A methionine flanked by glutamates sits on a helix of the Cro/Cl protein, our target, and offers an antibody a greasy patch in charged surroundings. We will compare variants of an antibody Fv at this site. Every structure and outcome here is computed, and none has been confirmed by experiment.

The target: MAETLRTHRERAKLTQKEVAEMIGVTPNTINNWEKDSSNLKDFYTKKFMEIYKVTYDDIFLGKEHRISVPLLNKHAS

The starting Fv: VH: QVQLVQSGAEVKKPGASVKVSCKAFGYTSTRYFMHWVRQAPGQGLEWVGWIFDYIGLPNYAQKFQGRVTMTRDTSISTAYMELSRLRSDDTAVYYCARADGDHSVIDIWGQGTMVTVSS VL: DIQMTQSPSSVSASVGDRVTIACRASESIDNYLNWYQQRPGKAPQLLIYAASSLQSGVPSRFSGSGSGTDFTLTINSLQPEDFATYYCQQGAFLPRTFGGGTKLEIK

Structure prediction before any mutation:
Amino acid sequence: MAETLRTHRERAKLTQKEVAEMIGVTPNTINNWEKDSSNLKDFYTKKFMEIYKVTYDDIFLGKEHRISVPLLNKHAS
Amino acid sequence: QVQLVQSGAEVKKPGASVKVSCKAFGYTSTRYFMHWVRQAPGQGLEWVGWIFDYIGLPNYAQKFQGRVTMTRDTSISTAYMELSRLRSDDTAVYYCARADGDHSVIDIWGQGTMVTVSS
Amino acid sequence: DIQMTQSPSSVSASVGDRVTIACRASESIDNYLNWYQQRPGKAPQLLIYAASSLQSGVPSRFSGSGSGTDFTLTINSLQPEDFATYYCQQGAFLPRTFGGGTKLEIK
């Protein structure tokens, strides 16, 4: 089941600032990617997979507010 | 109030290794990045890397990749930086430093450890 | 790596003068810019974070401004204790990088 970047971060008990430091971007960038991961580059997706210890299929790539309805998209192409 | 106290000065020969310690007093949360920054005599500040104490994850500047190892022992609130295959241009004061409440902001510094590499 | 260019490399000034130090980043770092003061033989001390926020205990004669790529540290009415070296440092990207420093000397 694919989950958002925010959900993975909260399960790992990490803050946006800590993840930003680990990835090498700003906290604003992490916040923006958590709201909308539609265009997340593969380079960064791999870093999240390593930090959160998840696979590519475990990550929802899309706009966060759209998952408030019961439809979740996996890595739509 | 957190204080960072570093190990004493070291004199080493080229090719040797040095391990500098940095002990934190006053507060022992593991949710901080311990940075290491060096300064050669008469020169500016150069970032060596950090270690995230919570998960023990290090990150090194590319210049030091393969020669530096950063570790920590959470039971004694101590971070370590080991630099191997020393050469004369590694002569510098090595500082440990950590963020106080903002992980992108380094605001608490150790006193520095002079490492001298000479033949 | 983000290159931080600091100018001038040194400046001579008198007590009471106003001094401005510039720092330029090779890419936008938003407001993730810090300023440090280093007195001879001492560790650096944080003055300004987030481009313009004064660290606790820092005198109000210090101020910072800028965003994106161009930043300025201003010291109004220099005091004897302000004669030191000043460094900017970006906190937006890894590796963290410092400017080359500005040595402020008494005239």

H: and L: mark the binder's heavy and light chains, and target residues take no prefix. Numbering runs sequentially along each chain.

That methionine, M22, touches H:F33, H:W50, H:F52 and H:L57. Beside it, E18 forms a salt bridge with H:R31, and E21 with L:R96. Each candidate is built on the best design so far, which I call the template.

We begin with H:F52L and L:F93Y, and scoring against the target places them far below the template in predicted binding. H:F52 lies against E18 and M22, while L:F93 only grazes G24. Leucine may cover that helix less well than a ring, but no reliable pose emerges to check.

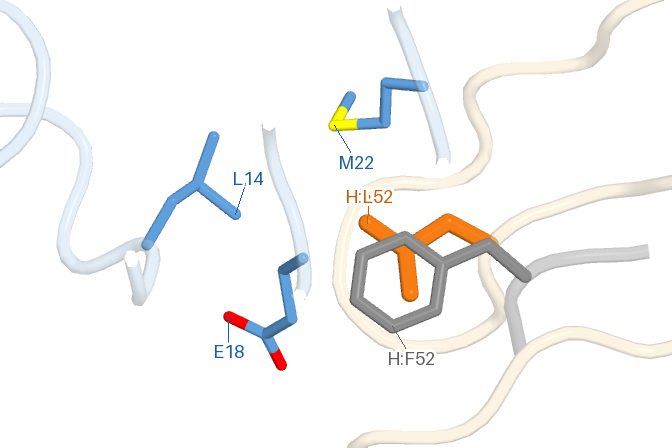
H:F52L beside target L14, E18 and M22, with the old side chain gray, the new one orange and target residues blue. Throughout, dashed lines are the polar contacts of just the one model drawn; the text follows the consensus of the predictions, so the two can differ.

The H:Y54I and H:S104Y variant is predicted to bind far less avidly than the template. It removes a ring from L14 and puts another where a small serine skims E21. Either could hurt, and the model cannot place the complex with confidence.

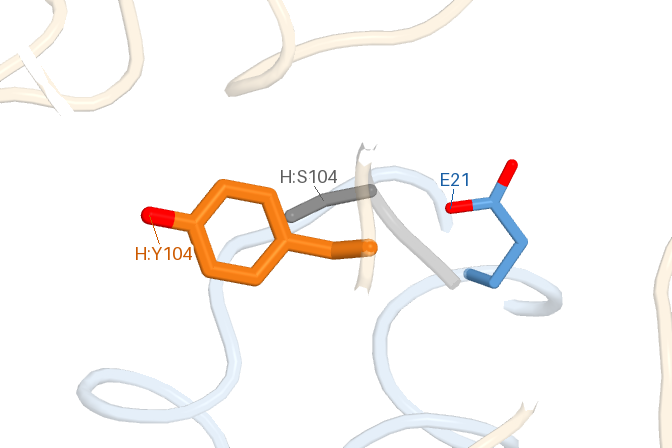
H:S104Y near target E21.

The way I read the prediction, H:F33Y with H:H103Y is a large loss for binding. H:F33 nestles against E18, E21 and M22, where an added hydroxyl may not fit, while H:H103 hardly reaches K17. The new contacts are too uncertain to say more.

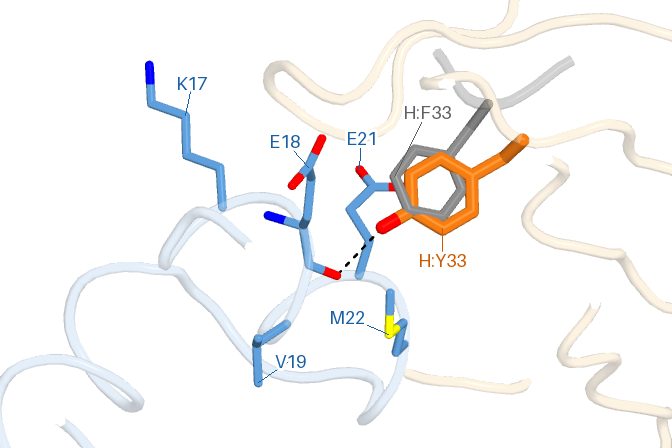
H:F33Y among target E18, E21 and M22.

Upon H:R31S and H:H103R, the complex is predicted to form far less readily. H:R31 bridges to E18 and hydrogen-bonds to the K13 backbone. Serine lacks that charge and reach, and an arginine in CDR-H3 apparently cannot compensate, since no credible pose results.

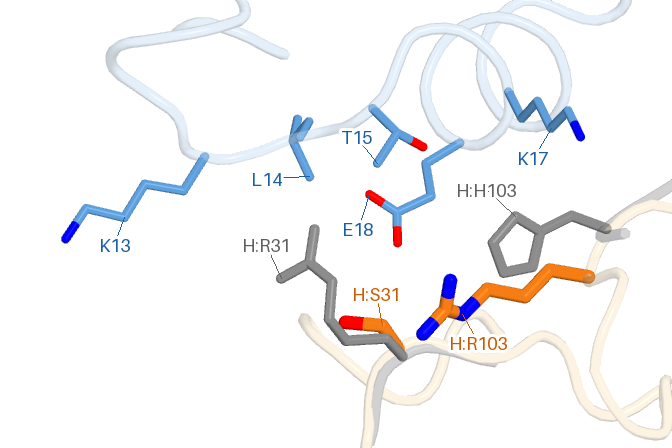
H:R31S and H:H103R, laid onto the template's pose near target K13, K17 and E18.

Scoring of H:R31D with H:I55V puts predicted binding far below the template's, with no dependable structure. Aspartate would face E18 with a like charge, a plausible source of repulsion. Valine shortens a side chain that only brushes M22.

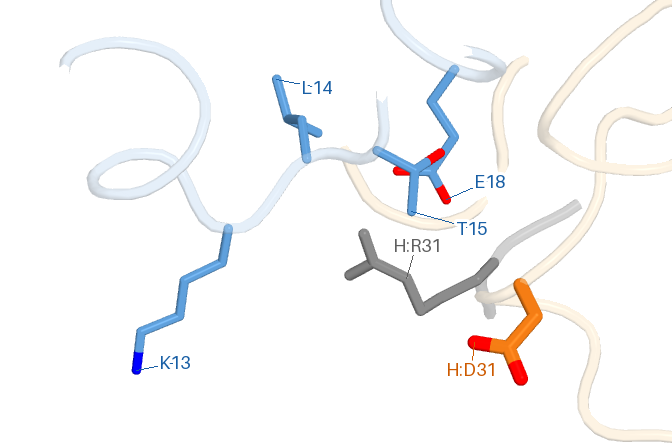
H:R31D, overlaid on the template's pose beside target K13 and E18.

The H:R31Y and H:S104M candidate is expected to bind much less avidly. Tyrosine is large and can donate a hydrogen bond, but cannot form the salt bridge to E18. Methionine adds bulk near E21. The pose is unresolved, and either replacement may contribute.

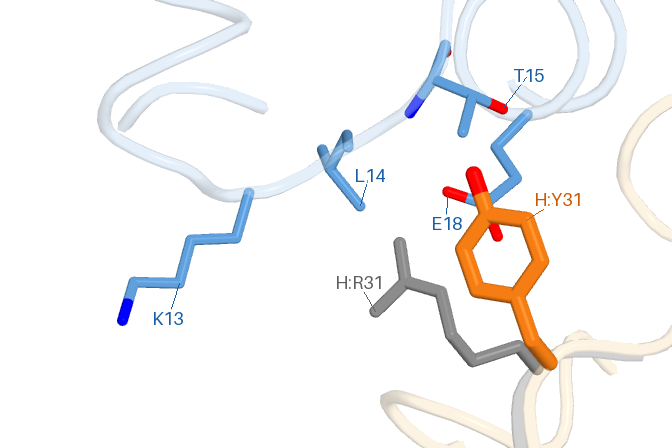
H:R31Y on the template's pose, with target K13 and E18.

As I see it, H:Y54W with L:A92L is a large predicted gain for binding. The broader tryptophan covers K13 as well as L14. In CDR-L3, leucine rests on V25 and T26, which alanine scarcely reached. H:L57 also meets E50 and L:L94 meets I23, though H:F33 leaves E18 and H:W50 gives up its hydrogen bond and packing with E21. Fuller coverage of the target's loops may explain the gain, and both replacements enter the template.

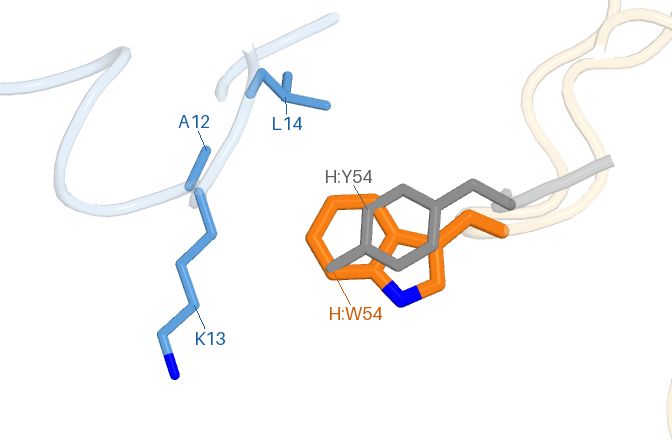
H:Y54W beside target A12, K13 and L14.

Upon L:D30E and L:R96K, the modelled complex forms more readily. Both preserve charge: lysine keeps the salt bridge to E21, and glutamate, like aspartate, only skims T26. Elsewhere, H:D102 gains a backbone hydrogen bond to K17, and L:Y32 settles against T26. The replaced residues' own contacts don't explain the improvement, but both are carried forward.

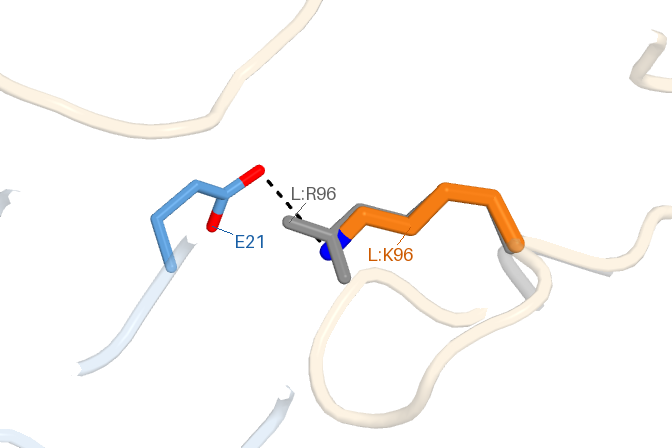
L:R96K beside target E21.

Scoring of H:R31H with H:W50I places the pair far below the template in predicted binding. Histidine is shorter than arginine and mostly neutral, so it probably serves E18 and K13 poorly. Isoleucine removes a broad ring from M22. No trustworthy pose remains.

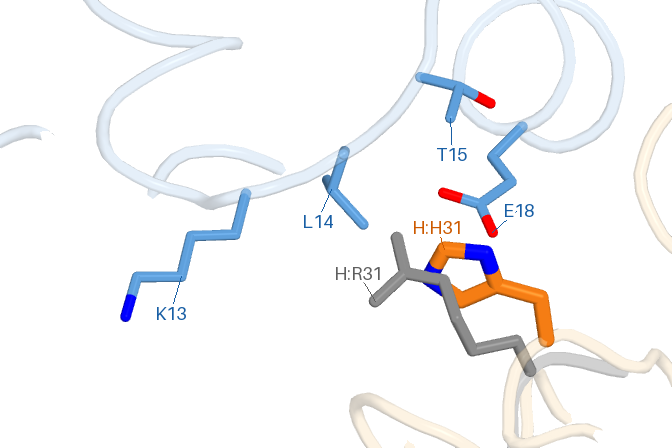
H:R31H, superposed on the template's pose near target K13 and E18.

Paired instead with L:L94M, H:R31H is expected to bind far less avidly than the template, again without a settled pose. H:W50 is intact this time, which points toward the missing arginine. Still, flexible methionine also displaces the leucine on I23 and G24.

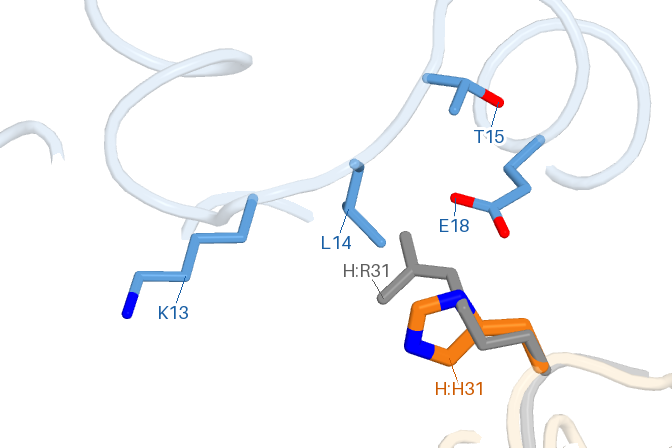
H:R31H from this pairing, laid onto the template's pose by target K13 and E18.

To my eye, H:L57I with L:L94F is a large loss for computed binding. H:L57 lay on M22, whereas isoleucine merely grazes I51. Phenylalanine hardly touches I23 and G24, where leucine sat snugly. H:I55 picks up M22, but the result suggests that shape matters beyond hydrophobicity.

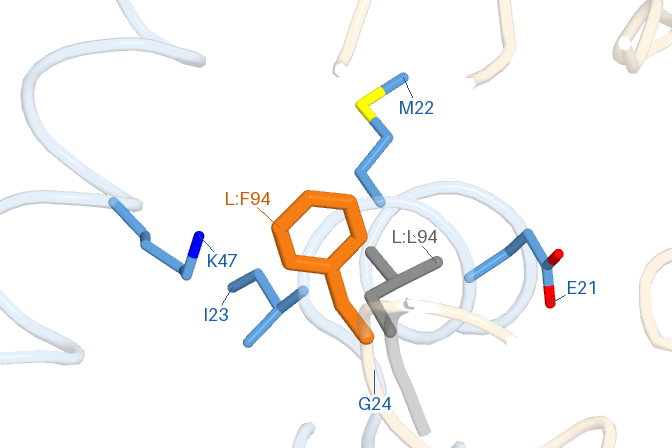
L:L94F near target I23 and G24.

Upon L:F93L and L:L94P, the complex is predicted to form much less readily. L:L93 reaches V25, but L:L92 loses it, and proline keeps G24 without I23. The L:Y32 contact with T26 and the H:D102 bond to K17 also go, despite added heavy-chain packing on E21, M22 and I51. Proline's constrained backbone may reshape CDR-L3.

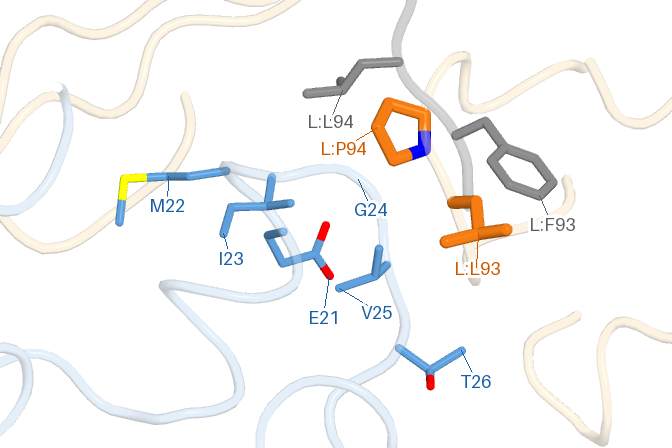
L:L94P and L:F93L along target I23, G24 and V25.

Scoring of H:F52N with H:I55M leaves predicted binding far below the template's. Polar asparagine replaces the ring on E18 and M22, and a longer neighbour near M22 seems not to make up for it. There is no reliable structure to confirm this.

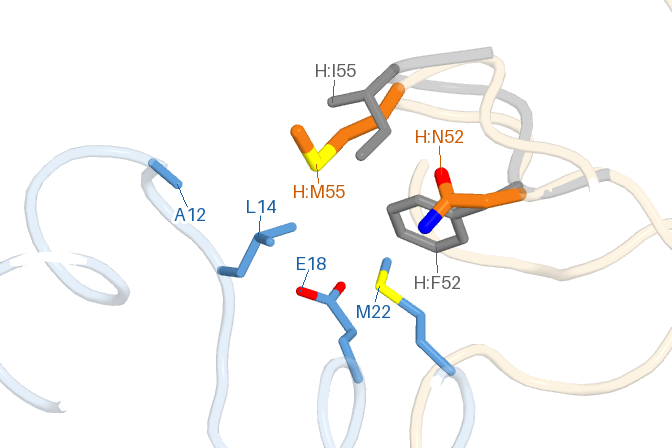
H:F52N and H:I55M, overlaid on the template's pose by target E18 and M22.

The H:S104K and L:Y32A variant is expected to bind far less avidly. In this template H:S104 rests against E21 and L:Y32 against T26, and neither new residue holds a steady contact. The K17 bond and the L:L94 contact with I23 vanish too. A lysine near a glutamate does not guarantee a salt bridge.

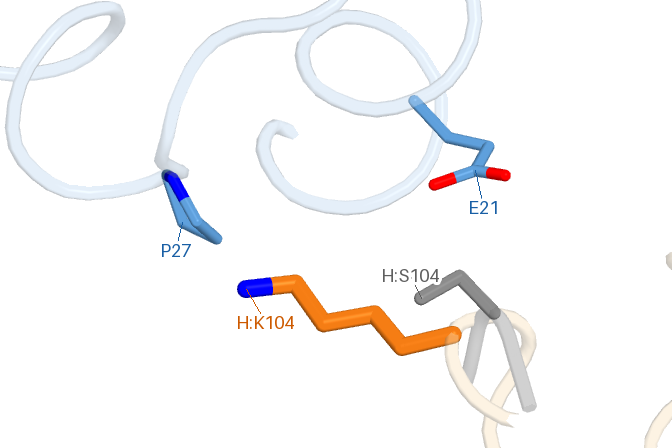
H:S104K with target E21 and P27.

I read H:F52G with L:F93I as a large predicted loss for binding, with no convincing pose. L:F93 makes only glancing contact with G24. Glycine removes the whole side chain from E18 and M22, so I suspect the hole it would leave.

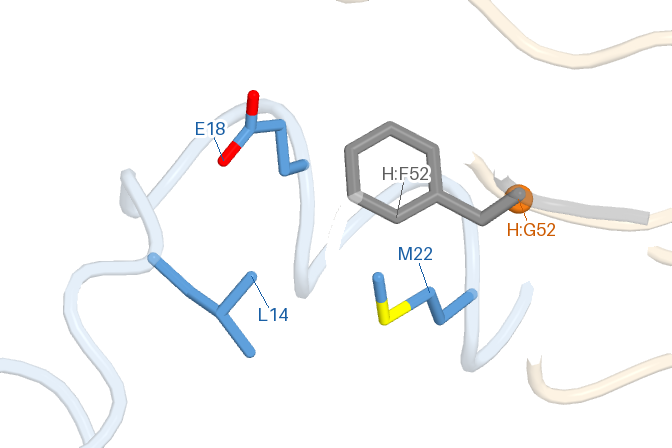
H:F52G on the template's pose, near target L14, E18 and M22.

Upon H:S104A and L:L92F, the modelled complex forms less readily. Alanine still touches E21, but phenylalanine holds T26 without V25. H:I55 gains M22, while the K17 bond and the L:L94 contact with I23 disappear. A flat ring may suit this loop less well than branched leucine.

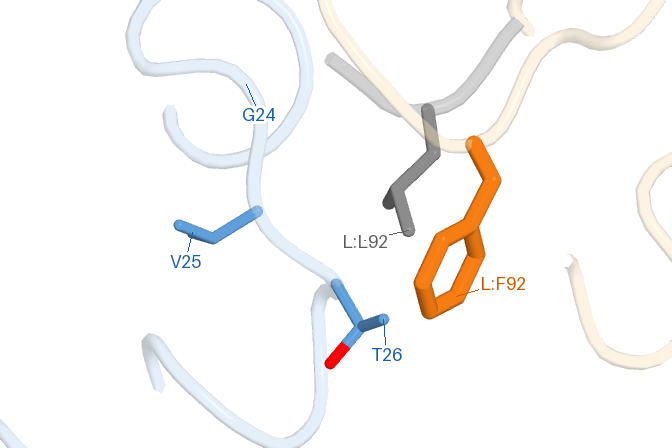
L:L92F beside target G24, V25 and T26.

Scoring of H:W54Y with H:D102E places the candidate above the template in predicted binding. Tyrosine keeps L14 and gives up K13. Glutamate loses the backbone bond to K17 and approaches the like-charged E18, so these contacts don't explain the gain. Nearby repacking might: H:I55 takes up M22 as H:L57 shifts from it to I51. This becomes the template.

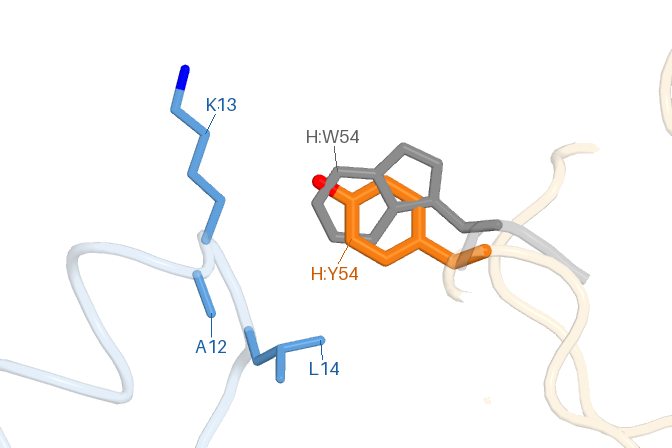
H:W54Y beside target A12, K13 and L14.

The H:H35R and H:F52Y variant is predicted to bind less avidly than the template. Arginine forms a salt bridge with E21, which histidine scarcely touched, and tyrosine keeps the ring's packing while hydrogen-bonding to E18. H:Y54 also bonds to the A12 backbone, but H:S104 loses its packing on E21. Perhaps burying the new polar groups costs more than their bonds repay, and the template stands.

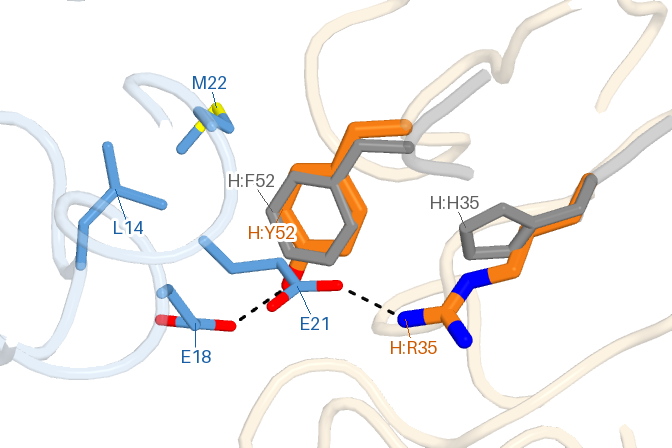
H:F52Y and H:H35R near target E18, E21 and M22.

The best design overall carries H:D102E, L:D30E, L:A92L and L:R96K, with tyrosine restored at H:54. Its modelled interface is confident, and its predicted binding is far better than the start's.

Its sequence: VH: QVQLVQSGAEVKKPGASVKVSCKAFGYTSTRYFMHWVRQAPGQGLEWVGWIFDYIGLPNYAQKFQGRVTMTRDTSISTAYMELSRLRSDDTAVYYCARADGEHSVIDIWGQGTMVTVSS VL: DIQMTQSPSSVSASVGDRVTIACRASESIENYLNWYQQRPGKAPQLLIYAASSLQSGVPSRFSGSGSGTDFTLTINSLQPEDFATYYCQQGLFLPKTFGGGTKLEIK

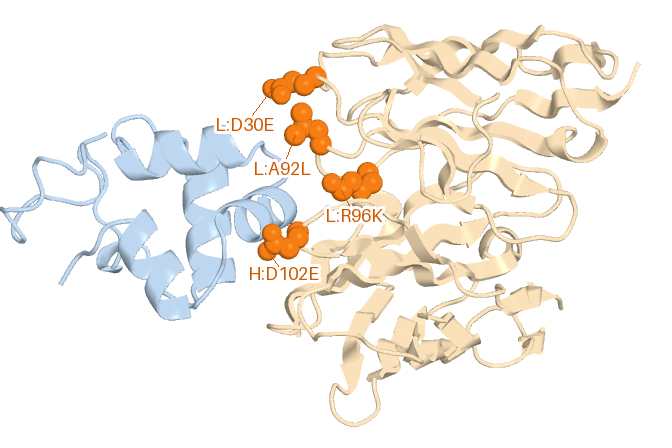
The whole final complex, with the target pale blue, the binder pale orange and side chains that differ from the start as orange spheres.

So what does this target want? The predictions favor a hydrophobic cradle for M22, built from aromatic H:F33, H:W50 and H:F52 with H:I55. Around it, H:Y54 lays a ring on L14, and H:L57 covers E50 and I51. They favor long, positive partners for the glutamates, arginine at H:31 for E18 and lysine or arginine at L:96 for E21, with a small serine at H:104 also hydrogen-bonding to E21. From I23 to T26, they favor leucines at L:92 and L:94 alongside L:Y32.

Because replacements came in pairs, the cautions are inferences. The predictions disfavor giving up H:R31, removing the ring at H:52, enlarging H:104 or exchanging the CDR-L3 leucines, and they do not automatically reward extra polar bonds around the glutamates.